Designing a nanobody against RQC P-site tRNA stabilizing factor

The surface that our nanobody covers on RQC P-site tRNA stabilizing factor comprises a loop near the N-terminus, several strands and a short helical stretch. It mixes hydrophobic side chains with charged ones and with exposed backbone groups.

Target sequence: MRLDKYLKVSRIIKRRPVAKEVADKGRIKVNGVLAKSSTDLKINDQVEIRFGNKILTVRVLEMKDSTKKEDATKMYDIIKETRVESNEEA

Starting nanobody: QVQLQESGGGLVQAGGSLRLSCAASGNTISISNVGWYRQAPGKEREFVAAINFFDNTDYADSVKGRFTISRDNAKNTVYLQMNSLKPEDTAVYYCASGNNRYWGQGTQVTVSS

In silico complex, binder last:
């Protein structure tokens, strides 16, 4: 499954064009390597997503095309959640 | 360990409003992939609303425009604002966190006509 579709179907990123933009800006790594929106994912891939000052790392568990929210949560396991830099309080 | 506690349930007349809270406790304090689910007697648990780590929100069609999910990271709390309540919204409401890894005990919402 393409990375941009996977992020949308898993509901990690709500809209596919946004997923494409995040990937094309070099914000996504698959198994430690910068990925493109067209990158094909495999089961057990580690996907690191940077969105704003937040980084989410997940492991790919399933790649079914489903519209149900409960199915989306079964598509990945959360490995790590990180904030890279705080906020405007500086 | 993360523990979740729902609050804010109760009895309300149709057309009324309630605000549910899902408070998390624990050392690592990010509420990520928090979802609200509900279960009416004799029915399967159903999805209501969710907010993910990136602040993207999702809603079931039956609650769109009436319910709003939000997060306050400073308080480790996720809220569900429920407006224009209907008798069919009557259920036990559960929050789940960490991509449904952690679940609360539930809070009863009863909407009378």
């Amino acid at each position: 499954m393409r990375l941009d579709k996977y992020l949308k179907v898993s509901r990690i990123i709500k809209r596919r064009p946004v997923a494409k933009e995040v990937a094309d800006k070099g914000r996504i790594k698959v198994n430690g390597v910068l990925a493109k929106s067209s990158t094909d994912l495999k089961i057990n891939d580690q996907v690191e997503i940077r969105f704003g000052n937040k980084i989410l790392t997940v492991r790919v568990l399933e790649m079914k095309d489903s519209t149900k929210k409960e199915d989306a949560t079964k598509m990945y396991d959360i490995i790590k959640e990180t904030r890279v830099e705080s906020n405007e309080e500086a | 360990q993360v523990q979740l506690q729902e609050s804010g349930g109760g009895l309300v007349q149709a057309g009324g409003s309630l605000r549910l809270s899902c408070a998390a406790s624990g050392n690592t304090i990010s509420i990520s992939n928090v979802g609200w689910y509900r279960q009416a007697p004799g029915k399967e648990r159903e999805f209501v609303a969710a907010i993910n780590f990136f602040d993207n929100t999702d809603y079931a069609d039956s609650v769109k425009g009436r319910f709003t999910i939000s997060r306050d990271n400073a308080k480790n709390t996720v809220y569900l604002q429920m407006n224009s309540l209907k008798p069919e919204d009557t259920a036990v409401y559960y929050c789940a966190s960490g991509n449904n890894r952690y679940w609360g005990q539930g809070t009863q919402v009863t909407v009378s006509s």

Numbering is sequential along each chain and follows no antibody scheme. Of the nanobody's three binding loops, CDR1 meets target Y76, I78 and E81, CDR2 covers the target's R11–K14 loop and the strands around K54, and CDR3 lies against target T73, Y76 and I78. Framework residues reach target K69 and E70 in the helix.

Nothing here is measured; every structure and outcome is a prediction. Each step mutates the baseline, meaning the best nanobody so far.

Step 1. S30T/F53W changes two loops. S30 in CDR1 only grazes target E81, while F53 in CDR2 rests against target K54, I55, L56 and E81 and hydrogen bonds to K54 through its backbone. The variant is predicted to be a far weaker binder than the baseline and is set aside. It has no reliable pose. Tryptophan may be too large for this site, but the two mutations cannot be judged separately.

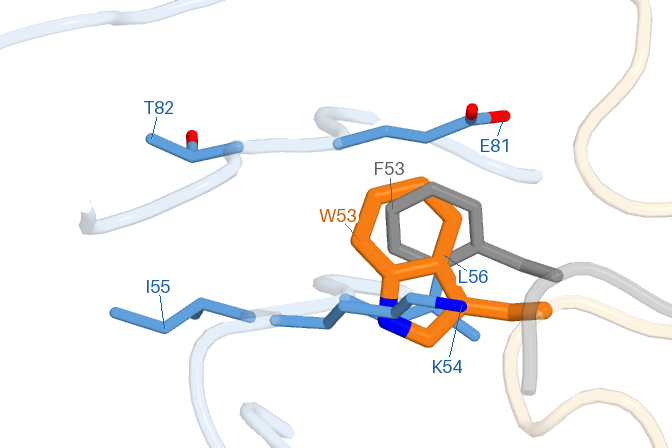
F53W beside target K54, I55, L56 and E81, with the old side chain gray, the new one orange and target residues blue. Here and below, any dashes link polar atoms that lie close in one sampled model; the description keeps to bonds found in a majority of the models.

Step 2. N99T replaces a CDR3 asparagine that hydrogen bonds to the backbone of target T73 and Y76 and lies against both, as well as I78. Once it is made, the predicted interaction is undermined, so N99 stays. The variant cannot be placed with confidence. Threonine is also polar, but is probably too short to reach the same backbone groups.

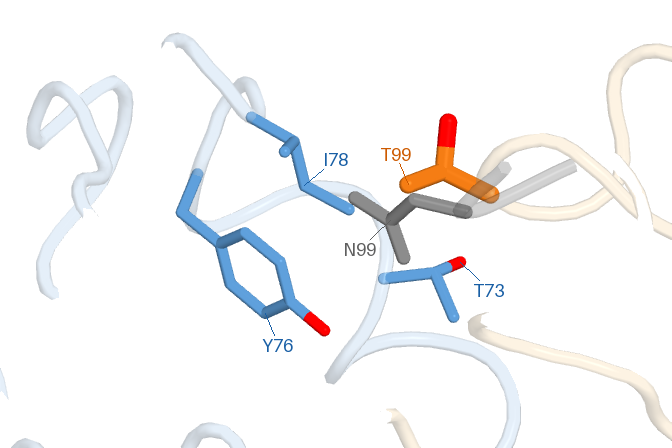
N99T with target T73, Y76 and I78.

Step 3. F53Y/N56G adds a hydroxyl to the ring lying on target K54–L56 and removes a CDR2 side chain that hydrogen bonds to the backbone of target I12. The computed verdict is a severely impaired binder, and the baseline stands. Without a dependable pose, contacts cannot tell us which mutation is responsible.

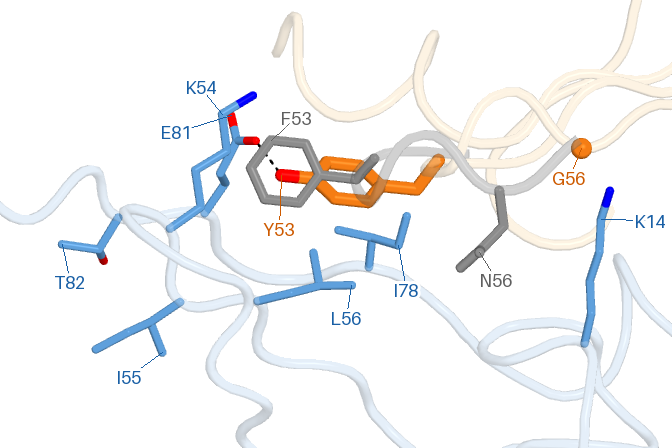
F53Y/N56G near target K14, K54, L56 and E81.

Step 4. D58Q/N100L alters D58 in CDR2, which forms a salt bridge with target R11, and N100 in CDR3, which hydrogen bonds to target T73. In the model, the pair appears to leave the nanobody worse at binding, and is dropped. Q58 touches target R11 and K69 without a salt bridge, and L100 merely brushes target E70 and K74. Binder Y59 gains a backbone hydrogen bond to target K69, but N99 loses its hold on target T73. The lost polar contacts plausibly outweigh the gain.

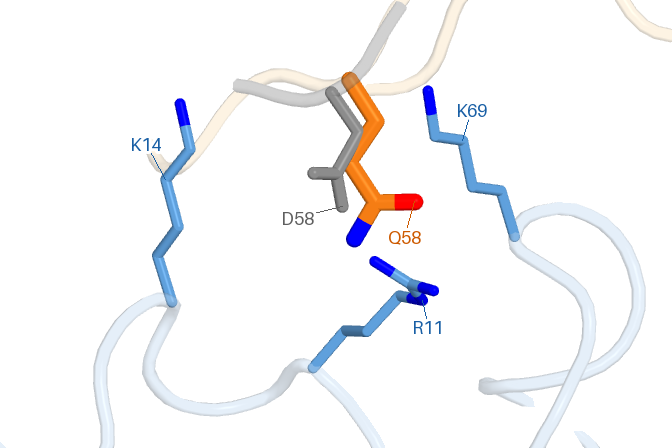
D58Q with target R11, K14 and K69.

Step 5. S32G removes a CDR1 hydroxyl that hydrogen bonds to target E81. The mutation improves predicted binding and enters the baseline. G32 hardly touches E81, but binder F53 now reaches target R83, while binder D58 and the Y59 backbone engage target K69. Glycine may let the nanobody settle differently, repaying one lost bond with contacts elsewhere.

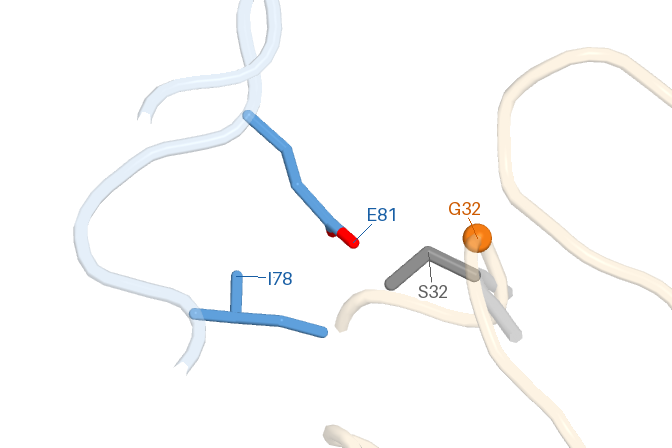
S32G beside target I78 and E81.

Step 6. N33L replaces a CDR1 residue that hydrogen bonds to target Y76 and leans on I78. This variant is a weaker predicted binder than the baseline, which keeps N33. Leucine contacts target T73 and Y76, but the hydrogen bond is gone, as are those from binder N73 to target R83 and from N99 to target T73. A new salt bridge between binder R101 and target D77 apparently does not compensate.

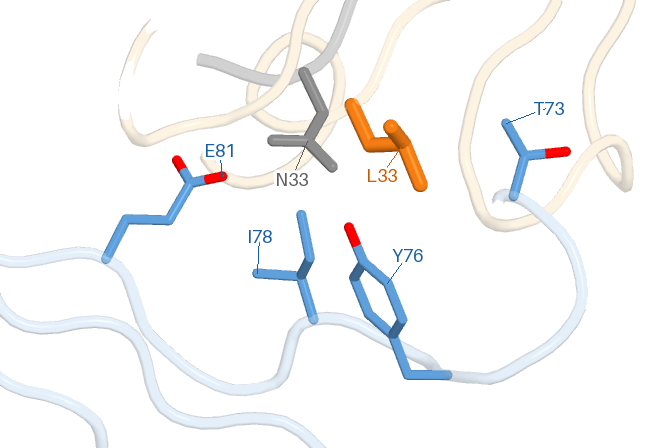
N33L among target T73, Y76, I78 and E81.

Step 7. I29N/Y59D changes I29 in CDR1, which has no lasting target contact, and Y59 in CDR2, whose backbone hydrogen bonds to target K69. With both made, the modelled interaction is strengthened, and both are carried forward. N29 lightly touches target E81, and D59 keeps the backbone bond. These contacts do little to explain the gain, although a negative charge near K69 may help.

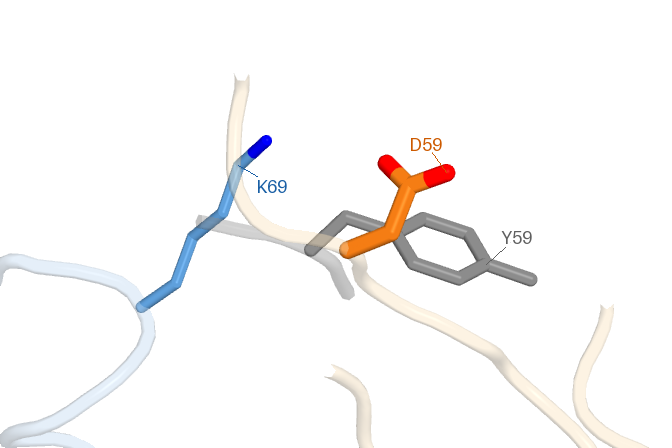
Y59D next to target K69.

Step 8. N56Y replaces the CDR2 asparagine that bonds to the backbone of target I12 and, in this baseline, touches K14. The predicted verdict is an improved binder, which becomes the baseline. Tyrosine gives up the hydrogen bond and spreads across target I12, I13, K14 and F51. A broad ring probably suits this patch because it buries nonpolar surface, including the hydrocarbon part of the lysine.

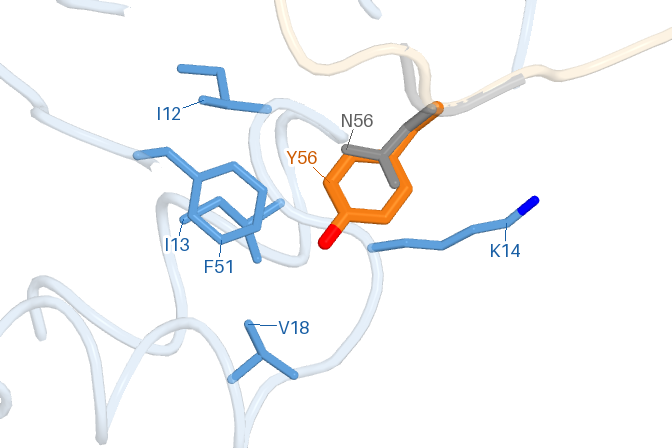
N56Y with target I12, I13, K14 and F51.

Step 9. G32V/N99L puts aliphatic side chains at G32, whose backbone now hydrogen bonds to target E81, and at N99, which bonds to the backbone of target T73 and Y76. In the model, the nanobody appears far worse at binding, so neither is kept. No trustworthy pose emerges. Leucine cannot make the amide's hydrogen bonds, and valine may crowd CDR1; either could contribute.

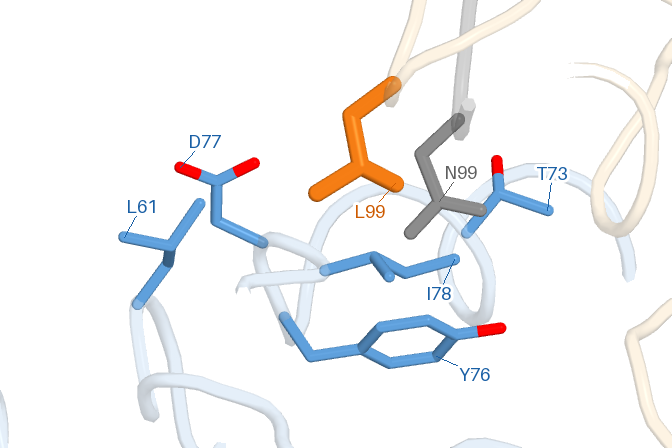
N99L near target T73, Y76 and I78.

Step 10. Y56R exchanges the ring covering target I12, I13, K14 and F51 for a flexible, positive side chain. It greatly weakens predicted binding, and Y56 stays. Arginine touches target R11 and K14 and bonds to the K14 backbone, but abandons the hydrophobic contacts and brings its charge close to that of R11. Lost burial and repulsion are the likely costs.

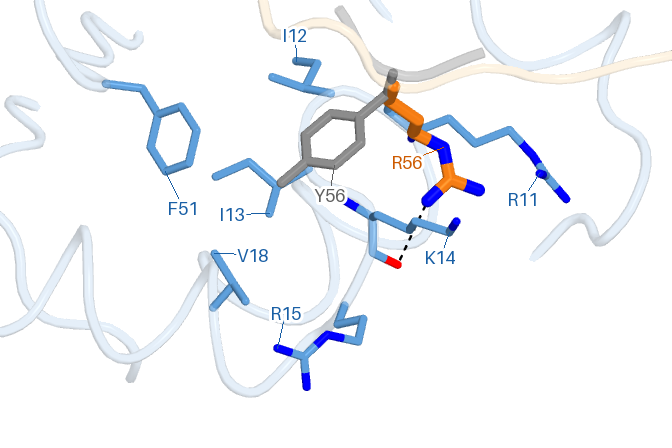
Y56R beside target R11, I12, I13, K14 and F51.

Step 11. D55G/Y56N removes the CDR2 carboxylate that pairs with target K54 and returns the tyrosine on the target's I12–K14 segment to asparagine. The variant is expected to bind much more weakly than the baseline and is discarded. Its pose is uncertain. Step 8 already favors tyrosine over asparagine, and losing the salt bridge may add to that penalty.

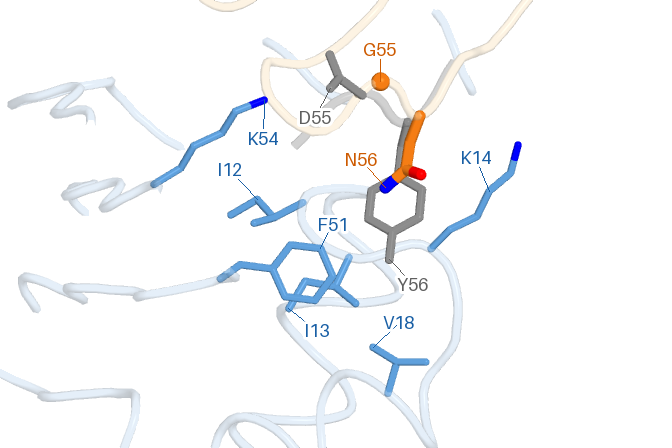
D55G/Y56N laid onto the earlier design's pose, with target I12, K14, F51 and K54.

Step 12. G32Y places a large ring at the glycine whose backbone bonds to target E81. Once it is made, the computed interaction is badly undermined, and the baseline is unchanged. Tyrosine lies against E81 without that bond. Binder N33, F47 and F53 also lose contact with target I78, E70 and R83, respectively, suggesting that bulk here disturbs the seating of the whole nanobody.

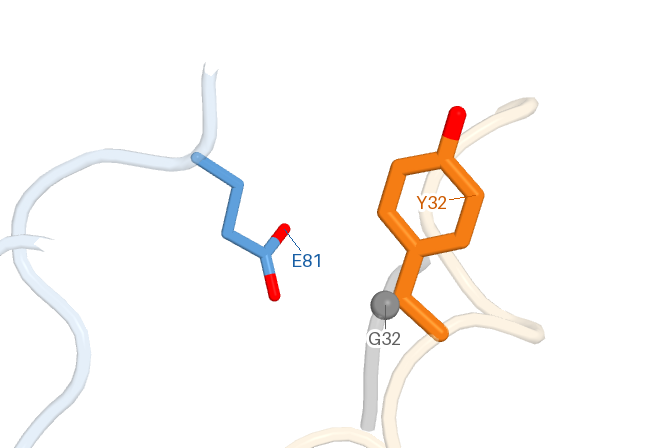
G32Y next to target E81.

Step 13. D58Y/R101D alters two salt bridge partners: D58 pairs with target R11 and touches K69, while R101 in CDR3 now pairs with target D77. The modelled verdict is a greatly impaired binder, which we leave behind. Y58 still contacts R11 and bonds to its backbone, but D101 finds no steady partner. Binder Y56 also slips off target I12. Losing both charge pairs is a likely cause, though their shares are unknown.

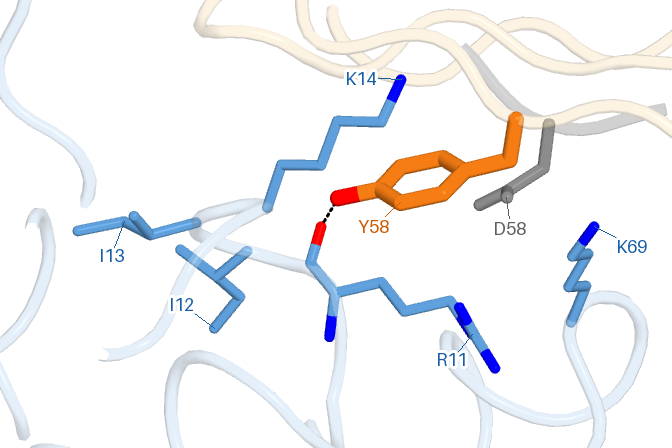
D58Y with target R11, K14 and K69.

Step 14. N52S/N99G trims two asparagines that grip the target backbone, N52 in CDR2 at R11 and I12, and N99 at T73 and Y76. The model has the nanobody binding far worse, so both asparagines remain. The variant adopts a different pose, with S52 just skimming target T73 and Y76, and G99 target L61 and K74. Together, the two amides probably help fix the nanobody's orientation.

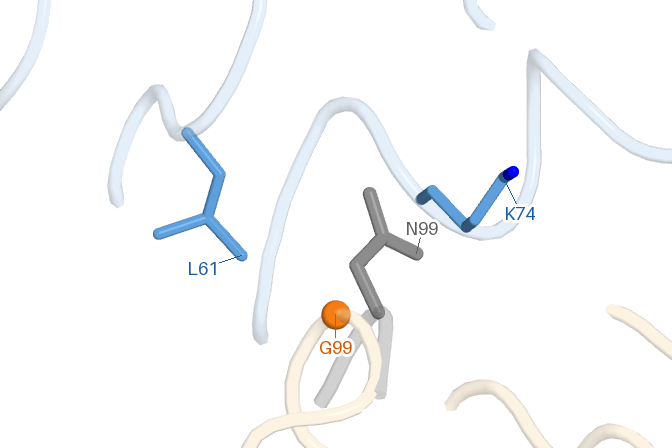
N99G near target L61 and K74, with the old binder laid onto the new pose.

Step 15. F54Y adds a hydroxyl to the CDR2 ring nestled among target I12, I49, F51, K54 and L56. This single mutation sharply weakens predicted binding and is not retained. There is no convincing pose to inspect, but the largely hydrophobic pocket presumably lacks either room or a hydrogen bond partner for the hydroxyl.

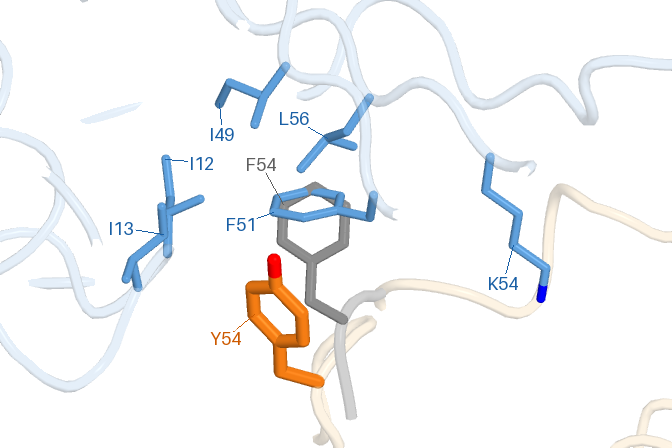
F54Y among target I12, I49, F51, K54 and L56.

Step 16. G32S/N33F changes two CDR1 neighbors whose backbones bond to target E81; N33 also bonds to target Y76 and touches I78. The variant is a stronger predicted binder and replaces the baseline. S32 hydrogen bonds to target E81, and F33 covers target L56, Y76 and I78. Binder T28 gains a hydrogen bond to target R83 as binder N73 loses one, and N29 bonds to the E81 backbone. Phenylalanine may fill this hydrophobic patch better than leucine does in step 6. Serine's return suggests that context matters at position 32, but neither mutation can be credited alone.

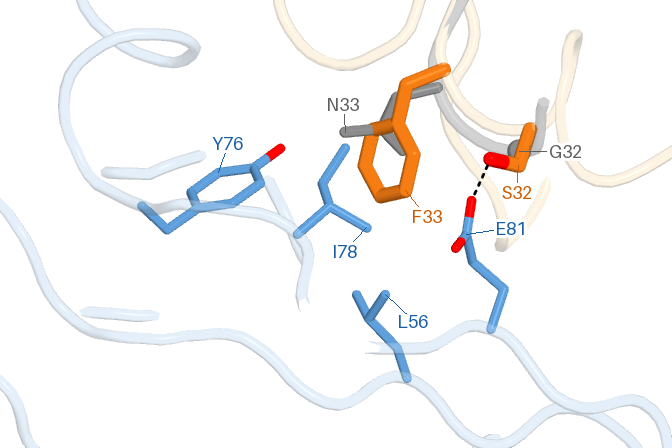
G32S/N33F with target L56, Y76, I78 and E81.

The best design overall is the product of step 16, predicted to bind far better than the start and modelled with a confident interface. It carries I29N/N33F/N56Y/Y59D, with position 32 back at serine.

Final nanobody: QVQLQESGGGLVQAGGSLRLSCAASGNTNSISFVGWYRQAPGKEREFVAAINFFDYTDDADSVKGRFTISRDNAKNTVYLQMNSLKPEDTAVYYCASGNNRYWGQGTQVTVSS

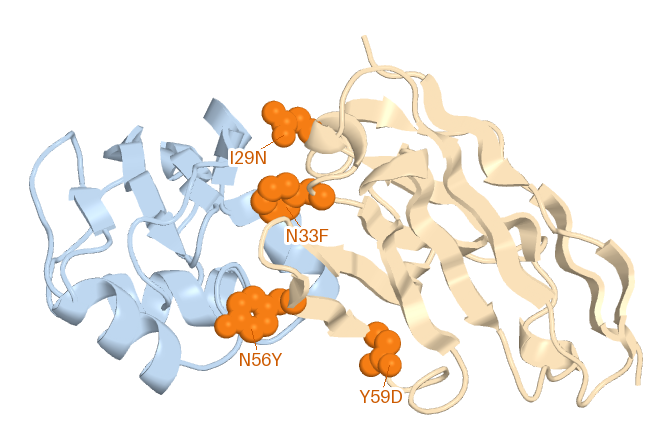
The whole final complex, with the target pale blue, the binder pale orange and side chains that differ from the start as orange spheres.

What does this target want from a binder? The predictions favor aromatic rings on its hydrophobic patches: binder F54 in the pocket around target I49 and F51, Y56 over target I12–K14, F53 beside target K54 and L56, and F33, introduced together with S32, across target L56, Y76 and I78.

Around these rings, the favored designs keep N52 and N99 to hydrogen bond with the target backbone. Their acidic CDR2 residues face basic partners, with D55 at target K54, D58 at R11 and K14, and D59 near K69. In CDR1, polar T28, N29 and S32 engage target E81 and R83. Much of the support for these polar positions, and for F53, comes from paired mutations or modelled contacts, so their individual worth is less certain.

The predictions argue against a hydroxyl on ring 54, arginine at 56, leucine at 33, a shorter side chain at 99, and giving up salt bridges. At position 32 they favor a small residue, glycine or serine according to its neighbors, over a bulky one.